Editing a nanobody against a ketosteroid isomerase-like protein

Our target is a ketosteroid isomerase-like protein from Crossiella: MSETLTILDRFYAAELAYLSGATGFEPVAEFLDPEIVLHQAEGLPYGGQWRGPDGLARFMAEMARTWASFEILAQETLVDGDRVSVLSQVRARGRATGTELEFPILQLIRLRNGRLAEVRPFYWDTAAVAAACTGADR

Our starting binder is this nanobody, numbered sequentially along its chain: QVQLQESGGGLVQPGGSLRLSCAASGSNIGFYAIGWYRQPPGKQREWVATILPDGSTSYADSVKGRFAISRDNAKNTVYLQMNDLKPEDTAVYYCNAVQYFTESWGQGTQVTVSS

Every structure and every effect on binding here is a computer prediction, not a measurement.

We begin with the binder's Tyr32 to Val in CDR1 and Val98 to Gly in CDR3, which seem to hurt predicted binding badly. In the parent, our best design so far, Tyr32 hydrogen-bonds to the target's Glu71 and Val98 rests against its Ser20. Valine cannot make that hydrogen bond, and glycine has no side chain to pack. Either loss could matter, but the mutant has no reliable pose to inspect.

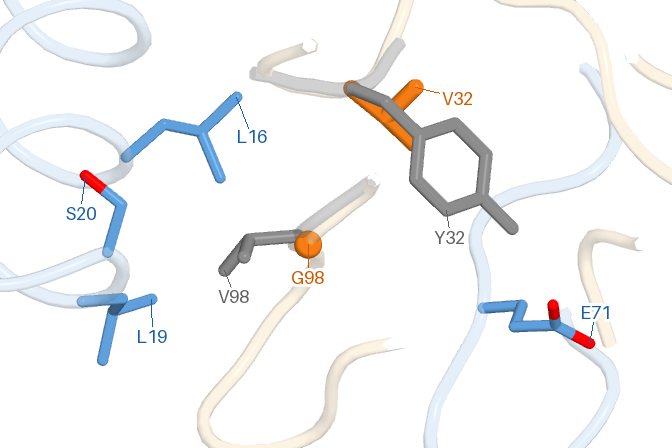
Tyr32 to Val and Val98 to Gly are overlaid on the parent's pose near target Ser20 and Glu71, with old side chains gray, new ones orange and target residues blue. The close-ups each come from a single predicted structure, whose polar contacts are dashed; only those that persist from model to model count as bonds in the text.

Phe31 to Ile with Asp54 to Asn is likely detrimental to binding, relative to the parent. Phe31, in CDR1, lies along the target's strand from Ile72 to Gln75, while Asp54, in CDR2, meets the target's helix at Ala13. The mutant's placement is uncertain, though branched isoleucine may cover the strand less well than a flat ring.

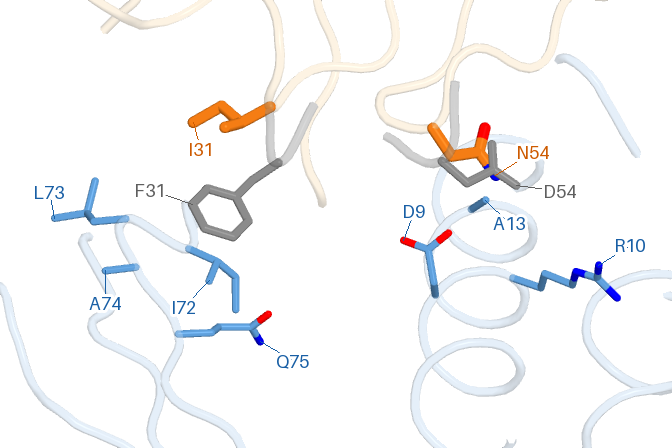
Phe31 to Ile and Asp54 to Asn appear with target Ala13 and Ile72 through Gln75.

With Phe31 to Leu and Tyr100 to Phe, the predicted hold on the target is about as firm as the parent's. Leu31 keeps only Leu73 of the target strand, but its backbone hydrogen-bonds to target Tyr12, as does the binder's Gln99. In CDR3, Phe100 still touches target Leu19, Phe70 and Ile72, trading Glu15 for Tyr12 and Leu16. The ring may therefore matter more than its hydroxyl. We keep the parent.

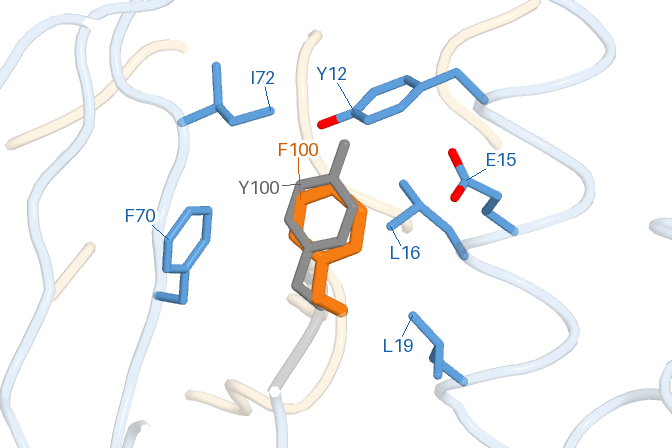
Tyr100 to Phe is shown among target Tyr12, Glu15, Leu16, Leu19, Phe70 and Ile72.

Tyr32 to Met with Tyr100 to Arg is predicted to weaken binding greatly. No dependable pose emerges, but methionine lacks the hydroxyl that can bond to target Glu71, and arginine brings a charge to a largely greasy site between helix and strand.

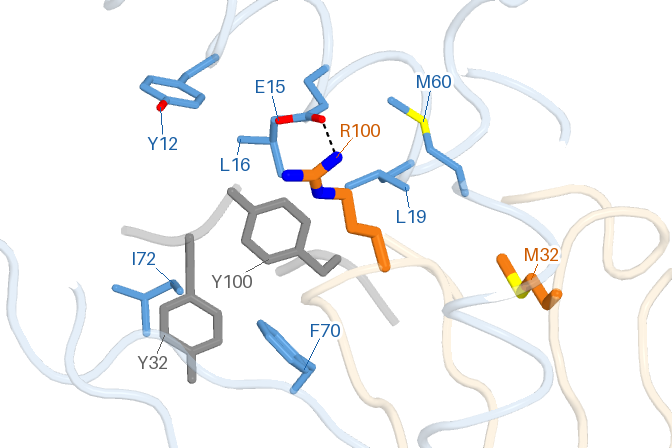
Tyr32 to Met and Tyr100 to Arg appear with target Glu15, Leu19, Phe70 and Ile72.

The mutant with Ser27 to Leu and Phe101 to Glu is modelled as a compromised binder. Ser27, in CDR1, only grazes the target, whereas Phe101, in CDR3, nestles against target Met63, Ala64 and Phe70. Burying a carboxylate there is the likelier problem, although we have no trustworthy pose to check.

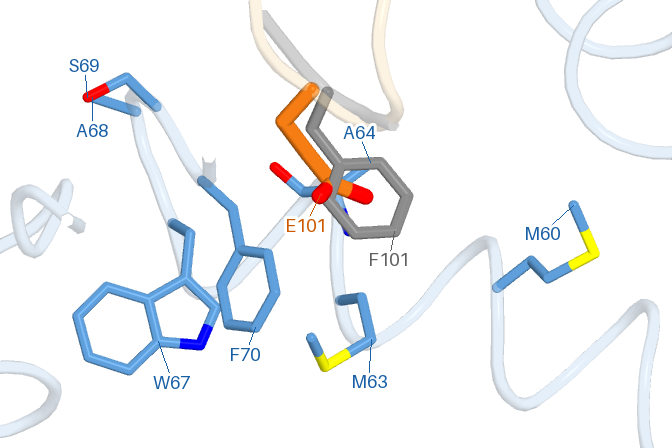
Phe101 to Glu is shown beside target Met63, Ala64 and Phe70.

Asn28 to Arg with Gln99 to Phe seems to hurt predicted binding severely. Asn28, in CDR1, merely brushes target Leu73. Gln99, in CDR3, lies against target Glu71 and Ile72 and hydrogen-bonds to the Ile72 backbone. The mutant cannot be placed with confidence, perhaps because a bulky nonpolar ring fits poorly against that backbone.

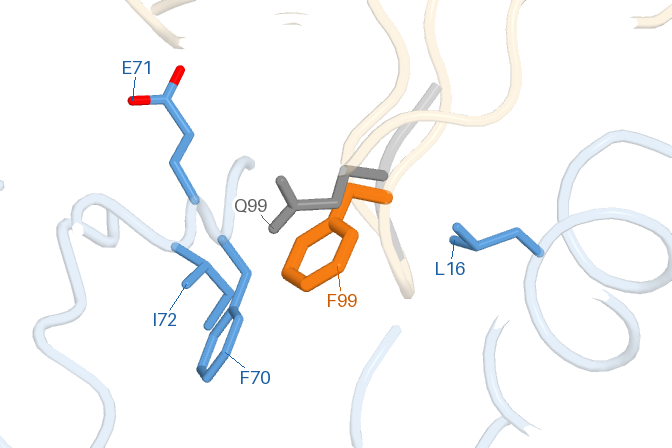
Gln99 to Phe is shown near target Glu71 and Ile72.

Asp54 to Thr with Phe101 to Arg is expected to be highly detrimental to binding. The parent's Asp54 touches target Ala13, and its Phe101 occupies the hydrophobic patch around target Met63. The new contacts are uncertain, but both charges at position 101 have now accompanied losses, suggesting that it needs a nonpolar side chain.

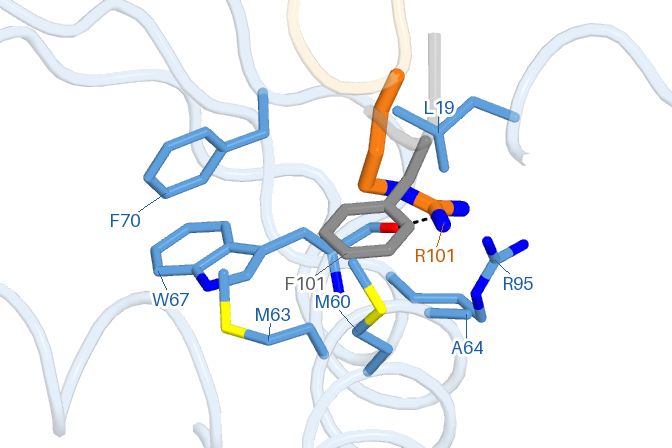
Phe101 to Arg appears with target Met63, Ala64, Trp67 and Phe70.

Judged against the parent, Phe31 to Leu with Val98 to Ala gives a predicted hold neither firmer nor looser. Leu31 gives up the strand packing but again bonds through its backbone to target Tyr12. Ala98 loses target Ser20, while the binder's Gln99 gains target Leu16. These shifts may roughly cancel, and the parent stays.

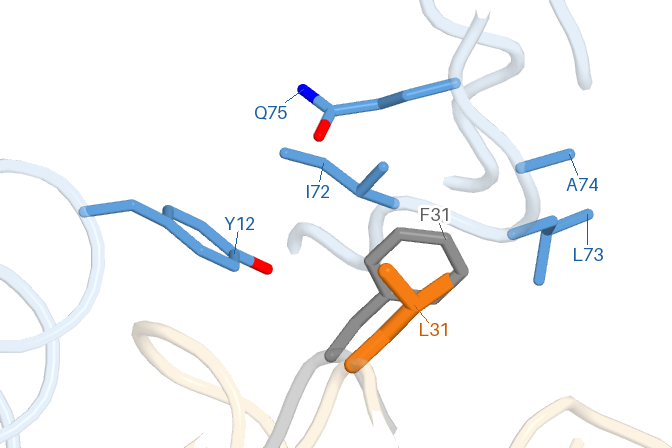
Phe31 to Leu appears with target Tyr12 and Ile72 through Gln75.

Asn28 to Arg with Gln99 to Leu sharply weakens computed binding and leaves the pose unresolved. Leucine is close to glutamine in size, so losing the polar group beside the target's Ile72 backbone is a plausible cause. However, both nonpolar replacements at 99 come with Arg28, so we cannot separate their effects from the arginine's.

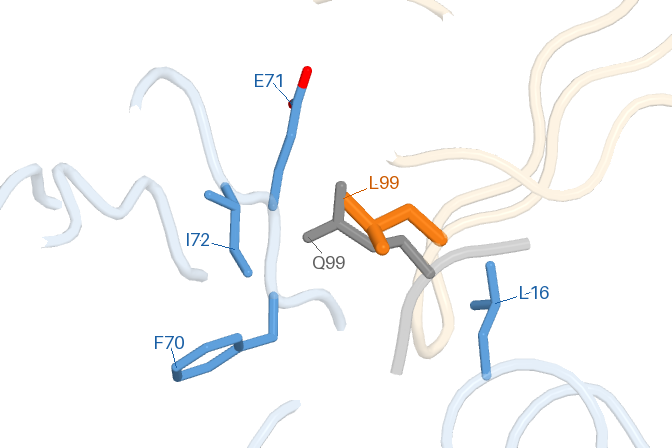
Gln99 to Leu is shown beside target Glu71 and Ile72.

Tyr100 to His with Thr102 to Asn behaves, in the prediction, as a poorer binder. The parent's Thr102, in CDR3, contacts target Ser69 and Glu71 and hydrogen-bonds to the Phe70 backbone. Asparagine may disturb that fit, and histidine offers target Leu19 and Ile72 a smaller, more polar ring. Without a credible pose, both explanations remain open.

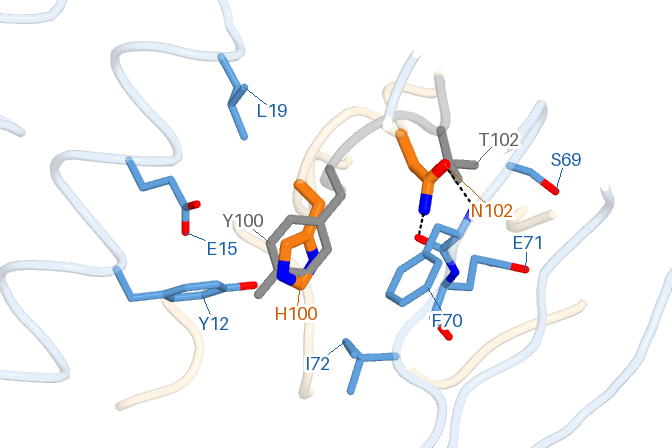
Tyr100 to His and Thr102 to Asn appear with target Leu19 and Ser69 through Ile72.

Pro53 to Arg with Phe101 to Leu seems to do little to predicted binding. In CDR2, position 53 exchanges packing against target Leu16 for a hydrogen bond to target Gln75, while its neighbours lose some helix contacts. Leu101 retains target Met63, Ala64 and Phe70 and adds Trp67, so this patch apparently accepts an aliphatic side chain too. Neither edit is kept.

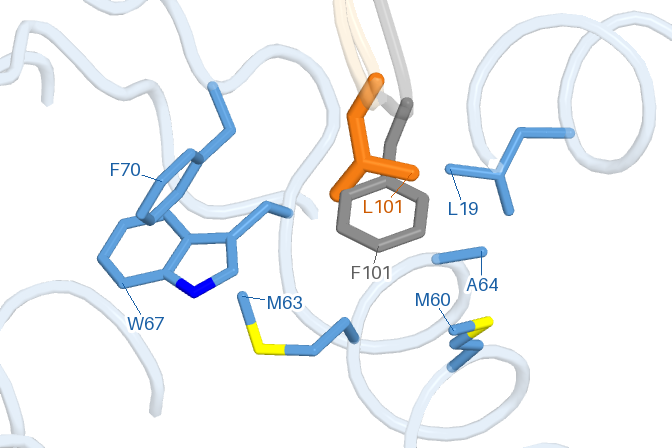
Phe101 to Leu is shown among target Met63, Ala64, Trp67 and Phe70.

Asn28 to Tyr with Val98 to Tyr is predicted to be beneficial for binding. Tyr28 makes no lasting contact. Where Val98 meets only target Ser20, the larger Tyr98 spreads across Leu16, Leu19 and Ser20 and hydrogen-bonds to the Leu19 backbone. The binder's Ser27 also gains a bond to target Glu71. Wider helix coverage may contribute, though neither edit is tested alone. Both enter the new parent.

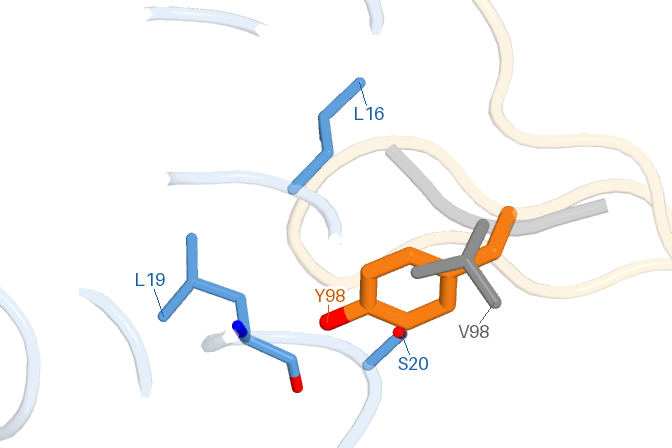
Val98 to Tyr appears beside target Leu16, Leu19 and Ser20.

Against this parent, Phe31 to Trp with Phe101 to Tyr has a looser predicted hold. Tryptophan enlarges the ring on the target strand, and tyrosine brings a hydroxyl to the patch around target Met63. That hydroxyl may be costly to bury, but the pose is too uncertain to tell.

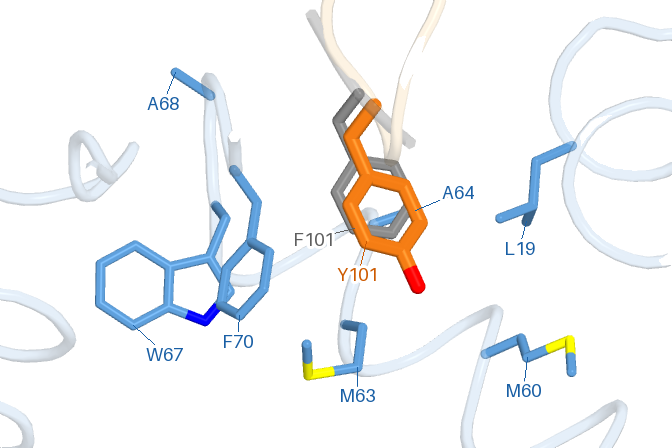
Phe101 to Tyr is shown near target Met63, Ala64, Trp67 and Phe70.

Ser58 to Leu with Gln99 to Asn strengthens modelled binding. Ser58, in CDR2, has no stable contact, and leucine only skims target Ala17, Ala22 and Thr23. Asn99 preserves glutamine's bond to the target's Ile72 backbone and adds one to Tyr12, so the shorter amide links strand and helix. The binder's framework joins in, with Tyr37 bonding to the target's Ser20 backbone and Trp47 meeting its Ala22, although Tyr98 loses its hydrogen bond. We carry both edits forward.

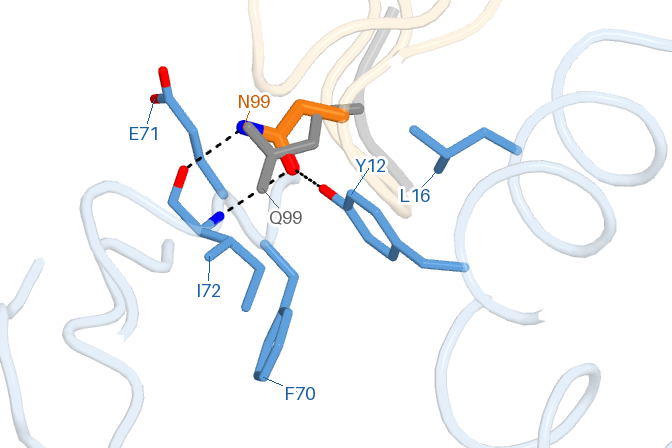
Gln99 to Asn appears with target Tyr12, Glu71 and Ile72.

Thr50 to Val with Tyr100 to Ile is modelled as a severely compromised binder. Thr50, in CDR2, hardly reaches target Ala22, whereas Tyr100 now hydrogen-bonds to target Glu15 and presses against Leu19, Phe70 and Ile72. No convincing pose is found. Since phenylalanine is tolerated at 100 in an earlier mutant, losing the ring is a reasonable suspect.

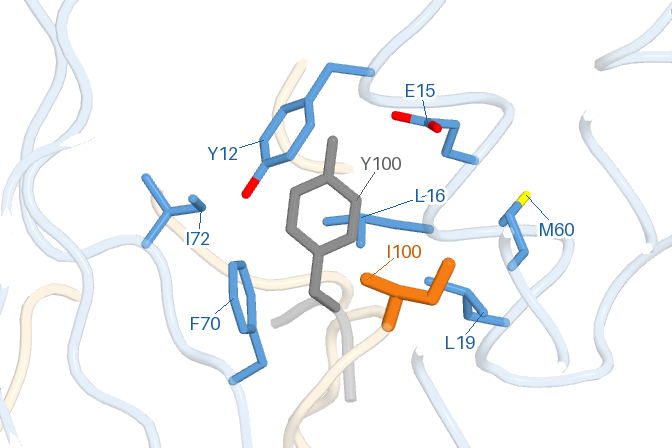
Tyr100 to Ile is overlaid on the parent's pose near target Glu15, Leu19, Phe70 and Ile72.

Phe31 to Trp with Tyr98 back to Val seems to help predicted binding greatly. The parent's Phe31 packs against just Leu73 and Ala74 of the target. The broader Trp31 covers target Tyr12 and Ile72 through Gln75, keeps the backbone bond to Tyr12, and adds a hydrogen bond to the Leu73 backbone. Val98 still meets target Leu19 and Ser20, so tyrosine's bulk appears dispensable. The earlier loss with Trp31 may thus reflect Tyr101 or the different parent. This mutant becomes the parent.

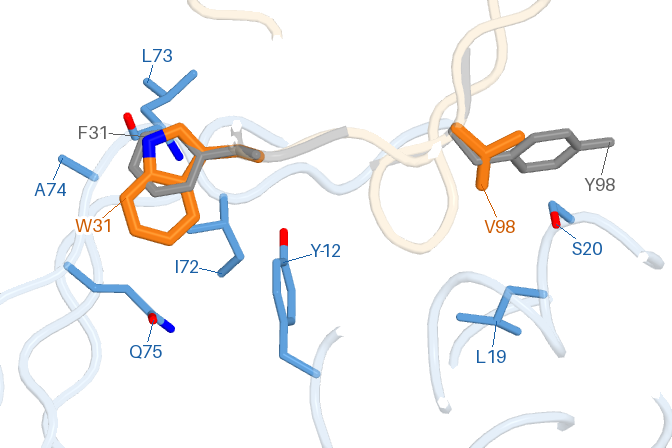
Phe31 to Trp and Tyr98 to Val appear with target Tyr12, Leu19, Ser20 and Ile72 through Gln75.

Leu58 to Met with Asn99 to Asp is expected to be very detrimental to binding. Met58 settles against target Ala22 and Asp99 retains asparagine's contacts, so the local contacts do not explain the drop. Elsewhere, the binder's Tyr37 and Trp47 contacts vanish, as does the backbone bond from Phe101 to target Phe70. One possibility is that a charged side chain that cannot donate a hydrogen bond sits poorly against the strand. The parent stays.

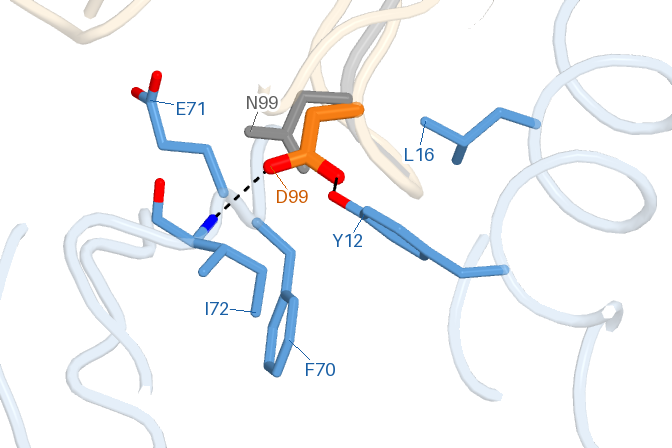
Asn99 to Asp is shown near target Tyr12, Phe70, Glu71 and Ile72.

Our best design, predicted to bind far better than the start, carries Asn28 to Tyr, Phe31 to Trp, Ser58 to Leu and Gln99 to Asn: QVQLQESGGGLVQPGGSLRLSCAASGSYIGWYAIGWYRQPPGKQREWVATILPDGSTLYADSVKGRFAISRDNAKNTVYLQMNDLKPEDTAVYYCNAVNYFTESWGQGTQVTVSS

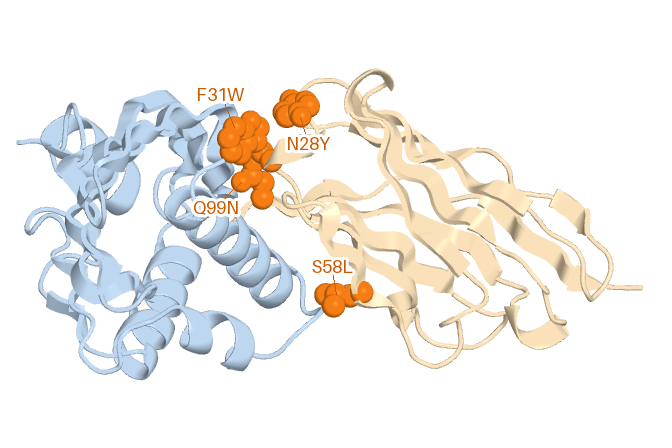
The whole complex shows the target in pale blue and the binder in pale orange, with side chains that differ from the start as orange spheres.

So what does this target want? The predictions favor a binder that spans its helix around Tyr12 to Ser20 and its strand from Ser69 to Gln75. CDR3 carries much of that interface, with valine sufficient at 98, a neutral amide at 99, tyrosine or phenylalanine at 100, phenylalanine or leucine at 101, and threonine retained at 102. In CDR1 they favor a broad tryptophan at 31, alongside Tyr32 bonding to target Glu71, while CDR2 and the framework support the helix side.

They disfavor charge at binder positions 99 to 101, nonpolar replacements at 99, histidine or isoleucine at 100, a hydroxyl at 101, and losing Tyr32. Because every mutant carries two edits, each of these preferences remains an inference.